# Fitting an antibody Fv to a helical surface of a USP8_dimer protein

The target was a USP8_dimer domain-containing protein from the nematode Panagrellus redivivus, possibly just one domain of it.

Target sequence: MPLIKVCQSLDSLYNIAMAYLTEKDIEKAFGYFLRFVDAVVEQLPKHPNYSSITPEYNDKLCRRTIHAISTAEKLKTEIFKSYCS

Starting Fv: VH: EVQLQESGPSLVKPSQTLSLTCSVTGDSMTRPFWSWIRKFPGNKLEYMGYIMNPGFTRYHPSLKSRISITRDTSKNQHYLQLSSVTTEDTATYYCANIALSYWGEGTLVTVSA VL: DIVLTQSPATLSVTPGDSVSLSCRASQSVNESLHWYQQKSHESPRLLIKYASERESGIPSRFSGSGSGTDFTLSINSVETEDFGMYFCQQDNKLPPTFGGGTKLEIK

Modelled complex:
């Protein structure tokens, strides 16, 4: 799969996570944020052309990864509380 | 949970290279995303840089010519190298995840002749 | 680089007082402004993320507000365990940067 298609898939995962977050579907949002982080962390470095990622796109991925991790940690706590109430 | 621990020498001579290791244990969504931060005498914090993936690093502009951050994912470790140190590099060095929500204990490195 | 300016540099209070700490950014950081506490011989501890979101386990007496360039950390009814350094940090524009800190000390 071409690198640009991989990057488009990463953008889609993040946008889907944000959409579920806005709709207050915290379990789906949590799942999509985790999938986004896994794709950036575990899948993207294995692409043969990943070194061609621009510094500008890398900065975008970094900011989105920071936000995804922070939000997923918050959502994990909220999900746990909803099962314990 | 996630634990980060810095290791390396506590005393380095001027002009040498400071080398530190951060070891990460526990489950973490942030495993390959590492940051180094230092705290100078006088409580000033400086974000030194991060590594997201091999070949994707960002460094503080003032350190760009002297700093290298690398990682070994098979060992769950990441490394800081700072070359040509001076006494102004004396600080407590921390490793942290990219989101800065988990921090190591910190290690004081003194640069002295 | 985005410069974060914290004021006051030192705040001397009696336990039970309520205080506000200021952080001003040299350019807009939107809501990507975070607050940390650091006590002597400890690592920084995240208190507030994204201007106003309290981190899990942080007491409700801590609150944050602001957006853009002007941010405030408020502590209602300071407790003896709250004394120490407080730092703001932004990650809207890389590299992330920290403020110079505010020392909260007992009067």
């Amino acid at each position: 799969m071409p690198l640009i298609k991989v990057c488009q898939s990463l953008d889609s995962l993040y946008n889907i996570a944000m959409a579920y977050l806005t709709e207050k579907d915290i379990e789906k949002a949590f799942g999509y944020f985790l999938r986004f982080v896994d794709a950036v962390v575990e899948q993207l470095p294995k692409h043969p052309n990943y070194s061609s990622i621009t510094p500008e796109y890398n900065d975008k991925l970094c900011r989105r990864t920071i936000h995804a991790i922070s939000t997923a940690e918050k959502l994990k706590t909220e999900i746990f509380k909803s099962y314990c109430s | 949970e996630v634990q980060l621990q810095e290791s390396g020498p506590s005393l380095v001579k001027p002009s040498q290279t400071l080398s530190l290791t951060c070891s990460v244990t526990g489950d973490s969504m942030t495993r390959p995303f590492w940051s180094w931060i230092r705290k100078f005498p006088g409580n000033k914090l400086e974000y030194m840089g991060y590594i997201m993936n091999p070949g994707f690093t960002r460094y503080h502009p003032s350190l760009k010519s002297r700093i290298s951050i690398t990682r070994d994912t098979s060992k769950n470790q990441h490394y800081l190298q700072l070359s040509s140190v001076t006494t102004e590099d004396t600080a407590t060095y921390y490793c942290a995840n990219i989101a800065l929500s988990y921090w190591g204990e910190g290690t004081l490195v003194t640069v002295s002749a | 680089d985005i410069v974060l300016t914290q004021s006051p540099a030192t705040l001397s209070v009696t336990p039970g007082d309520s205080v506000s700490l200021s952080c001003r950014a040299s350019q807009s950081v939107n809501e990507s402004l975070h607050w940390y506490q650091q006590k002597s011989h400890e690592s920084p501890r995240l208190l507030i993320k994204y201007a106003s979101e309290r981190e899990s386990g942080i007491p409700s007496r801590f609150s944050g507000s602001g957006s853009g360039t002007d941010f405030t950390l408020s502590i209602n009814s300071v407790e003896t365990e709250d004394f120490g350094m407080y730092f703001c940090q932004q990650d809207n524009k890389l590299p992330p940067t920290f403020g110079g800190g505010t020392k909260l000390e007992i009067k």

The site lay on helices. Hydrophobic target residues, including L34, V37, V40, V41, P45 and I69, sat alongside charged ones such as E42, D59, R63 and E73.

Binder residues are marked HC (heavy chain) or LC (light chain) and numbered sequentially along each chain. All structures and changes in binding came from computation, not experiment. Each mutant was made from, and compared with, the best design so far.

## 1. HC G55R

HC G55R, in CDR-H2, was predicted to leave binding about the same. Glycine had only grazed target Y50, whereas arginine lay against target P45 and Y50 and hydrogen-bonded to the backbone of P45 and H47. These extra contacts brought no clear benefit, and the mutation was set aside.

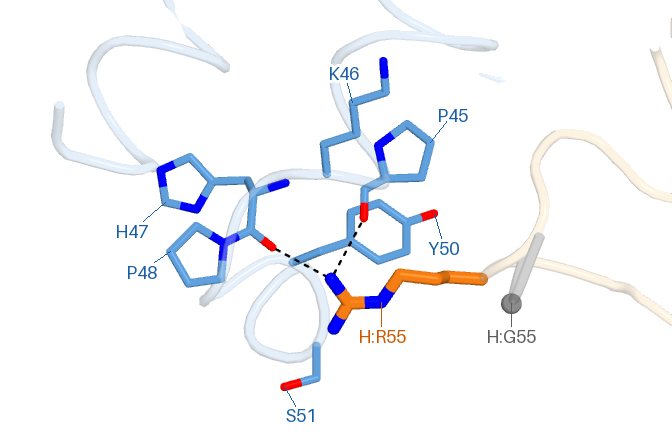
HC G55R near target P45, H47 and Y50, with the old residue in gray, the new one in orange and target residues in blue. The close-ups each come from a single predicted structure, whose polar contacts are dashed; only those that persist from model to model count as bonds in the text.

## 2. HC M29I

The predicted effect of HC M29I, in CDR-H1, was neutral. Methionine had rested on target L34 and A72, while isoleucine met target F30, E73 and K76. One set of contacts may simply have offset the other, and the starting design stood.

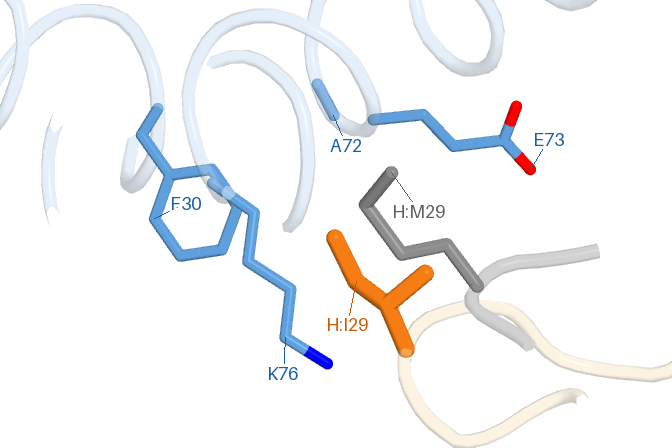
HC M29I beside target F30, A72, E73 and K76.

## 3. HC P32V

HC P32V was expected to make little difference and was not kept. Proline and valine, both small and nonpolar, touched target V41 from this CDR-H1 position.

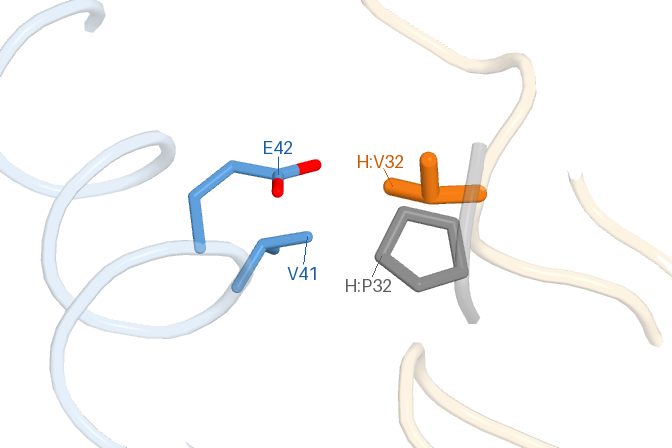
HC P32V with target V41 and E42.

## 4. HC R31F

With HC R31F, in CDR-H1, the Fv was predicted to bind far better. Arginine had found no steady partner. Phenylalanine settled against target L34, V37 and I69 in a shifted pose, and the backbones of HC T30 and F31 hydrogen-bonded to target E73. Covering this hydrophobic patch with a nonpolar ring probably drove the gain. This mutant became the best design so far.

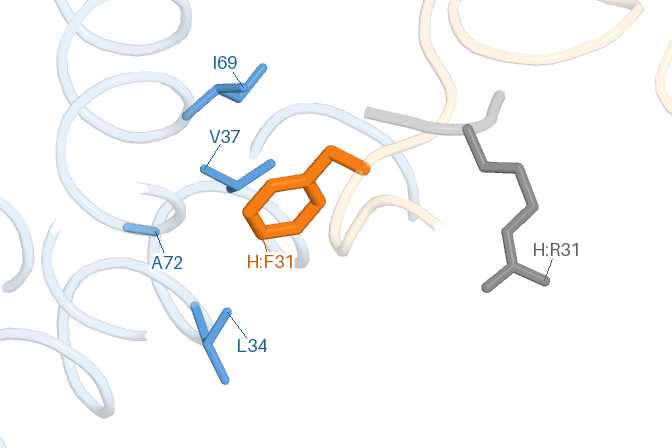
HC R31F among target L34, V37, I69 and A72.

## 5. HC F31M

HC F31M was expected to hurt binding. Methionine gave up the ring's contacts with target L34 and V37 and only brushed I69 and E73 as the pose moved. Hydrophobicity alone seemed insufficient, perhaps because a flexible, unbranched chain fitted the patch poorly.

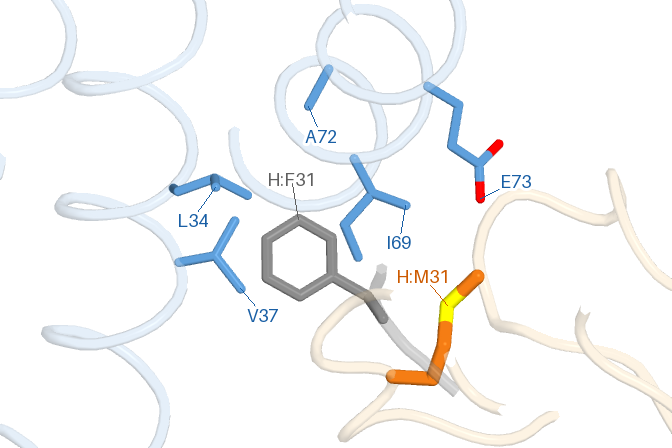
HC F31M near target L34, V37, I69 and E73.

## 6. HC F56L + LC N92Y

The pair HC F56L + LC N92Y was predicted to bind worse. In CDR-H2, leucine lost phenylalanine's contact with target P45. In CDR-L3, tyrosine stayed against target R63, hydrogen-bonding through its backbone. Hydrogen bonds from HC T30 and F31 to target E73 also disappeared. Neither mutation could be blamed individually.

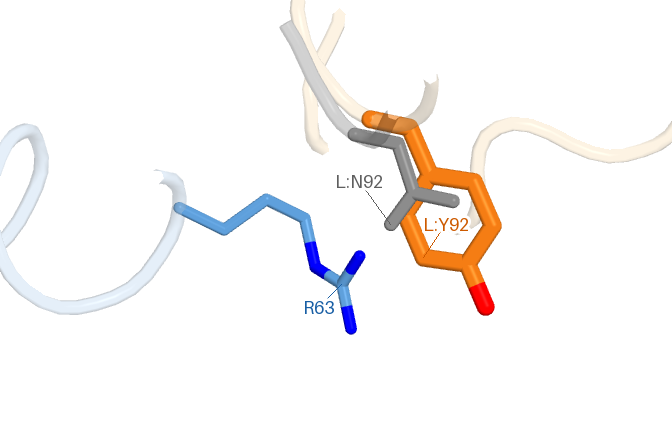
LC N92Y next to target R63.

## 7. HC F31T + HC R58L

For HC F31T + HC R58L, the predicted effect was strongly negative. Threonine retained target I69 and the backbone bond to E73 but no longer reached L34 or V37. In CDR-H2, leucine lost arginine's faint contacts with target N58 and C62. Uncovering the hydrophobic patch was a plausible cause, though the mutations were not separated.

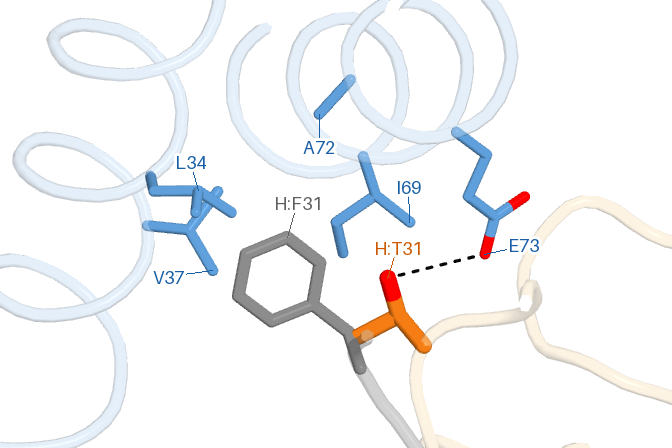
HC F31T with target L34, V37, I69 and E73.

## 8. HC F31S

HC F31S was predicted to bind worse. Small, polar serine made no lasting contact where phenylalanine had covered target L34, V37 and I69. The pose shifted and HC M29 returned to target L34 and A72, apparently without making up for the ring.

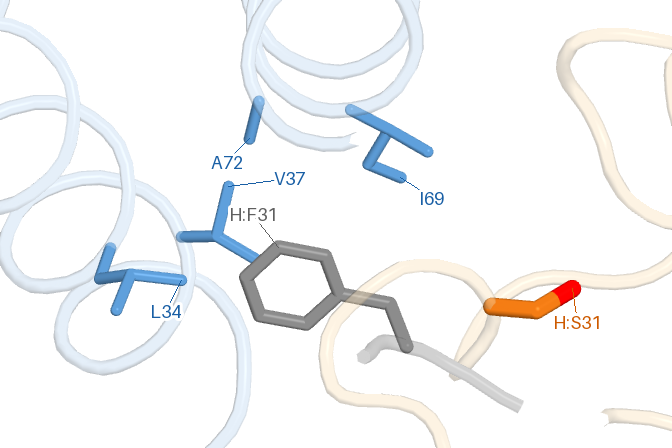
HC F31S beside target L34, V37, I69 and A72.

## 9. HC M29Y

The predicted effect of HC M29Y was negative. Methionine had leaned on target E73, whereas tyrosine only skimmed target E73 and K76. A bulky, rigid ring may have been hard to seat at this charged edge of the site.

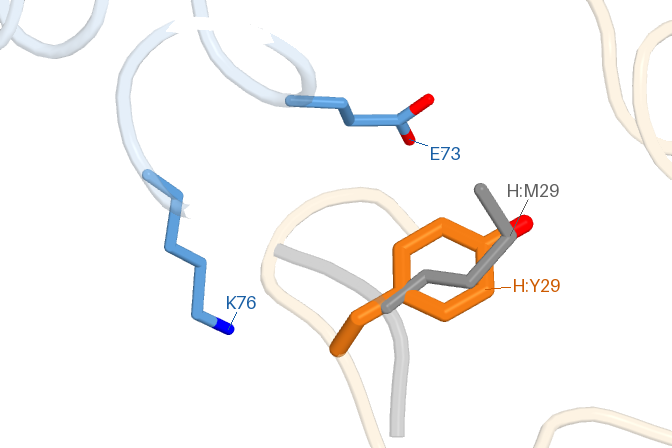
HC M29Y near target E73 and K76.

## 10. HC M29G + HC G55R

Together, HC M29G + HC G55R were expected to help, and both were carried forward. Glycine reduced methionine's contact with target E73 to a light touch, while arginine just reached target P45 from a previously unengaged position. Nearby, HC F33 gained contact with target V37, HC M52 with target I69, and HC F56 with target V40 in place of P45.

The benefit may thus have come from neighbors settling onto the hydrophobic surface. HC G55R alone had been neutral, but in a different background, so the credit could not be divided.

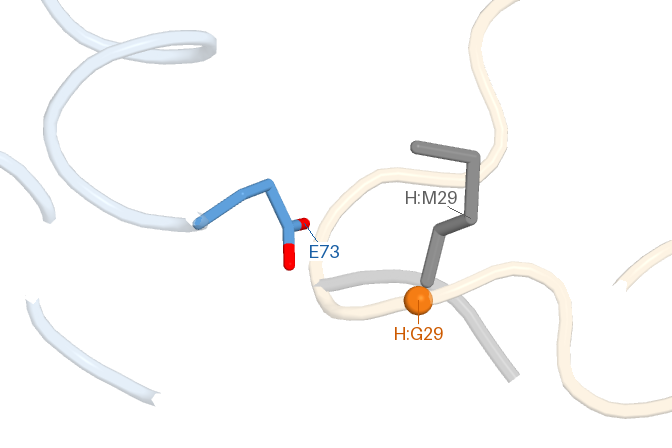
HC M29G next to target E73.

## 11. HC R58Y

HC R58Y left predicted binding essentially unchanged and was not adopted. Arginine had by now been hydrogen-bonding to target Y50 and N58 and resting on C62, while tyrosine held no stable contact. The contacts did not explain why this cost so little.

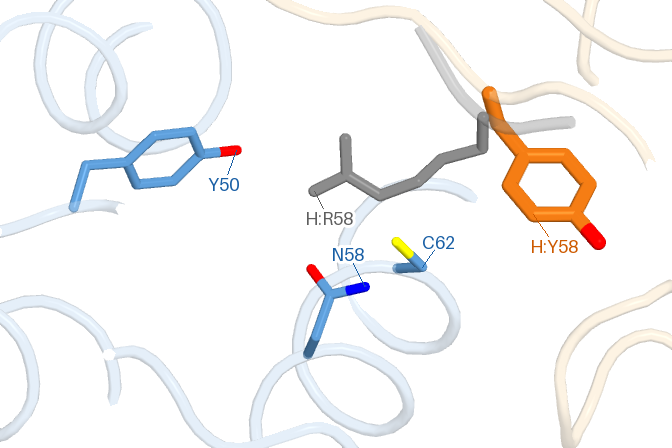
HC R58Y with target Y50, N58 and C62.

## 12. HC R55K + LC L94F

HC R55K + LC L94F was predicted to bind far worse. Lysine, like arginine, only grazed target P45. In CDR-L3, leucine had sat against target C62, but phenylalanine merely brushed target D59. HC F56 also lost target C62, and HC M52 lost target I69. The larger ring may have disturbed the fit, although lysine could have contributed.

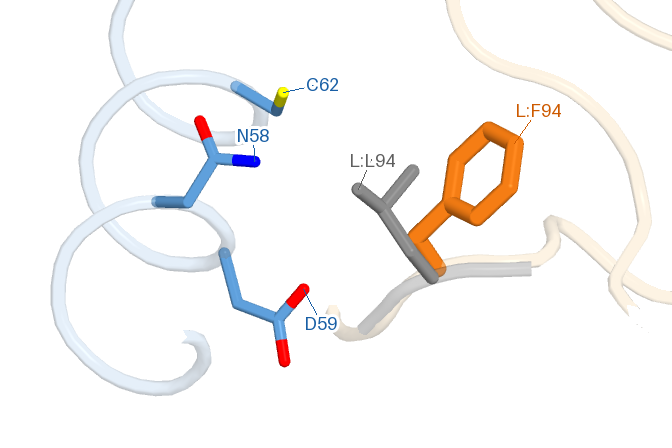
LC L94F near target N58, D59 and C62.

## 13. HC N53S

HC N53S, in CDR-H2, had a positive predicted effect and joined the best design so far. Asparagine had hydrogen-bonded to target E42, whereas serine bonded to the backbone of target V41 and nestled against that residue. HC R55 now lay against target P45 and K46, and HC F56 regained target P45. The shorter side chain probably let the loop sit closer to the helix.

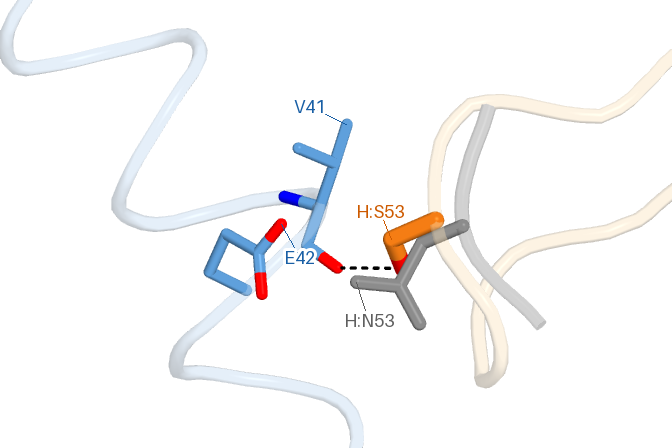
HC N53S beside target V41 and E42.

## 14. HC F31N

HC F31N was expected to hurt binding severely. Phenylalanine had covered target L34, V37, I69 and A72, while asparagine scarcely reached L34 and I69. HC T30 also lost its hydrogen bonds to target E73. A polar amide was presumably a poor match for these hydrocarbon side chains.

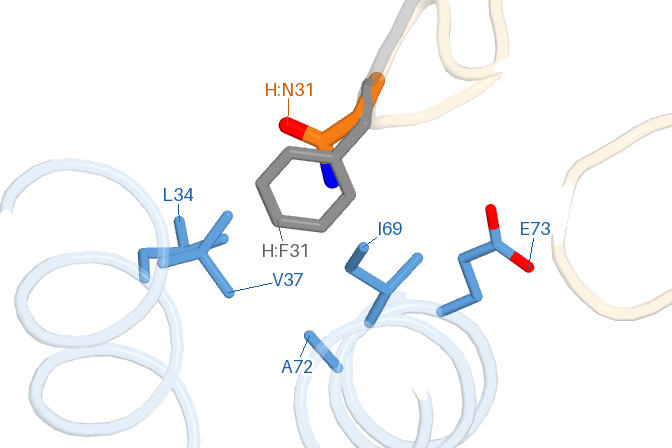
HC F31N among target L34, V37, I69 and A72.

## 15. LC S32E

With LC S32E, in CDR-L1, the Fv was predicted to bind much worse. Serine had lightly touched target R63, and glutamate lay against it without forming a salt bridge. LC K93 and L94 lost their contacts with target D59. Repulsion from that aspartate, or the cost of partly burying a charge, could have been responsible.

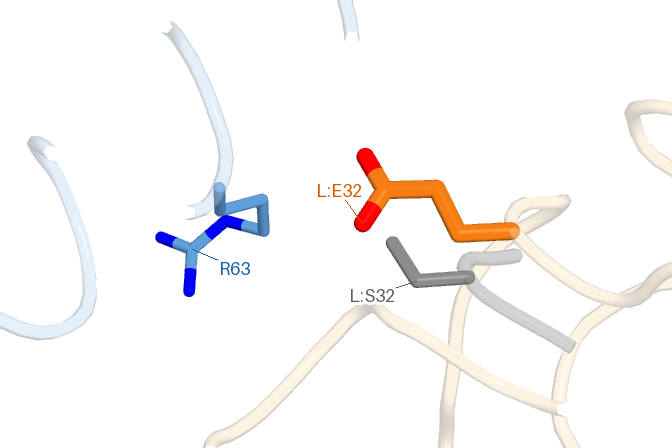
LC S32E next to target R63.

## 16. HC R55K + HC F56L

The predicted effect of HC R55K + HC F56L was sharply negative. Lysine lost arginine's hold on target P45 and K46. Phenylalanine had spanned target V40, V41, P45 and C62, of which leucine kept only V41, and the hydrogen bond from HC S53 vanished too. Charge and hydrophobicity were conserved, suggesting that reach and shape mattered at one or both positions.

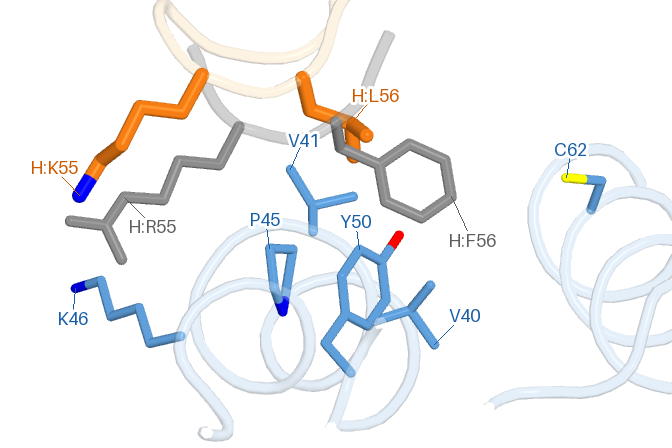
HC R55K + HC F56L with target V40, V41, P45, K46 and C62.

## 17. HC R55F + LC D91L

HC R55F + LC D91L was expected to hurt a great deal. Phenylalanine preserved arginine's contacts with target P45 and K46, though HC F56 lost P45. In CDR-L3, leucine pressed on target I66, where aspartate had only skimmed target R63 and I66. These modest changes did not account for so large an effect.

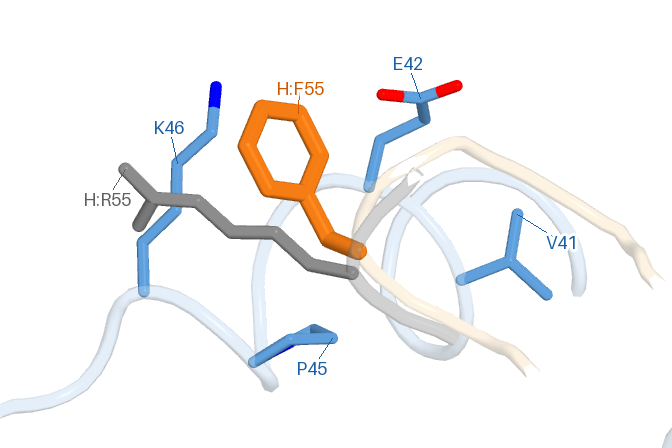
HC R55F near target V41, E42, P45 and K46.

## 18. HC F31L

HC F31L was predicted to bind about equally well, so phenylalanine stayed. Leucine kept target L34 and I69, though not V37 or A72, and its backbone bonded to target E73 as HC T30 let go. A branched hydrophobic side chain apparently covered enough of the patch without being aromatic.

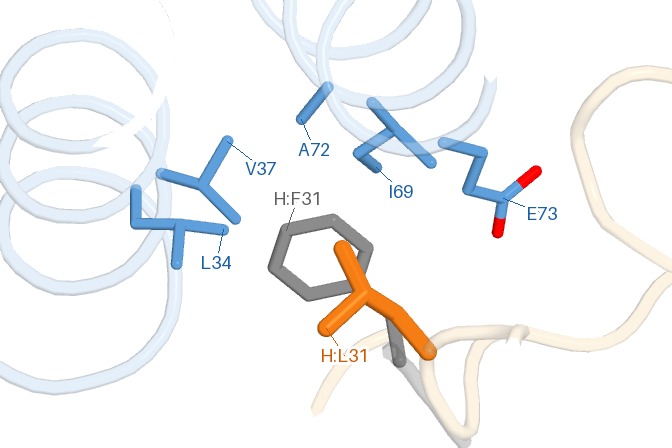
HC F31L beside target L34, V37, I69, A72 and E73.

## The resulting design

The best design overall was mutant 13, carrying HC M29G + HC R31F + HC N53S + HC G55R. It was predicted to bind far better than the starting Fv, with a confidently modelled interface.

Final Fv: VH: EVQLQESGPSLVKPSQTLSLTCSVTGDSGTFPFWSWIRKFPGNKLEYMGYIMSPRFTRYHPSLKSRISITRDTSKNQHYLQLSSVTTEDTATYYCANIALSYWGEGTLVTVSA VL: DIVLTQSPATLSVTPGDSVSLSCRASQSVNESLHWYQQKSHESPRLLIKYASERESGIPSRFSGSGSGTDFTLSINSVETEDFGMYFCQQDNKLPPTFGGGTKLEIK

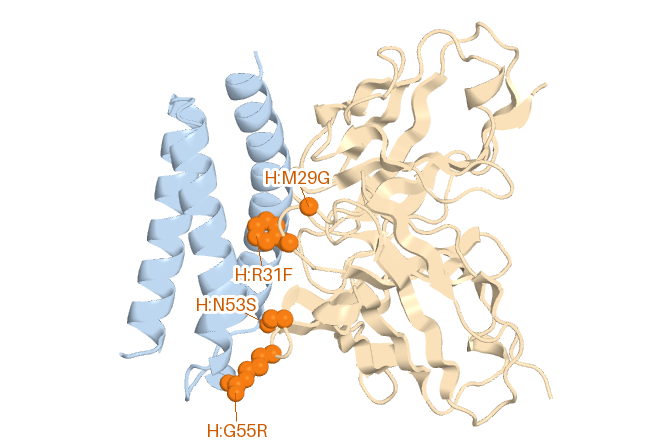
The whole final complex, with the target in pale blue, the binder in pale orange and side chains that differ from the start as orange spheres.

## What this target wants from a binder

The predictions favored, above all, phenylalanine or leucine at HC 31, over the patch around target L34 and I69. HC F33, M52 and F56 extended the hydrophobic cover across target V37, V40 and V41, while HC T30 hydrogen-bonded to target E73. At HC 53, they favored a small serine able to bond to the target backbone.

Glycine at HC 29 and arginine at HC 55 were favored as a pair. The case for keeping HC R55, HC F56 and the CDR-L3 residues LC D91, N92 and L94, near target D59, C62 and R63, rested on double mutants and was less certain. HC 58 tolerated tyrosine despite the lost hydrogen bonds.

The predictions argued against polar or charged residues and methionine at HC 31, tyrosine at HC 29, and glutamate at LC 32. Overall, they favored well-fitted cover of the hydrophobic helical surface over simply adding polar contacts around it.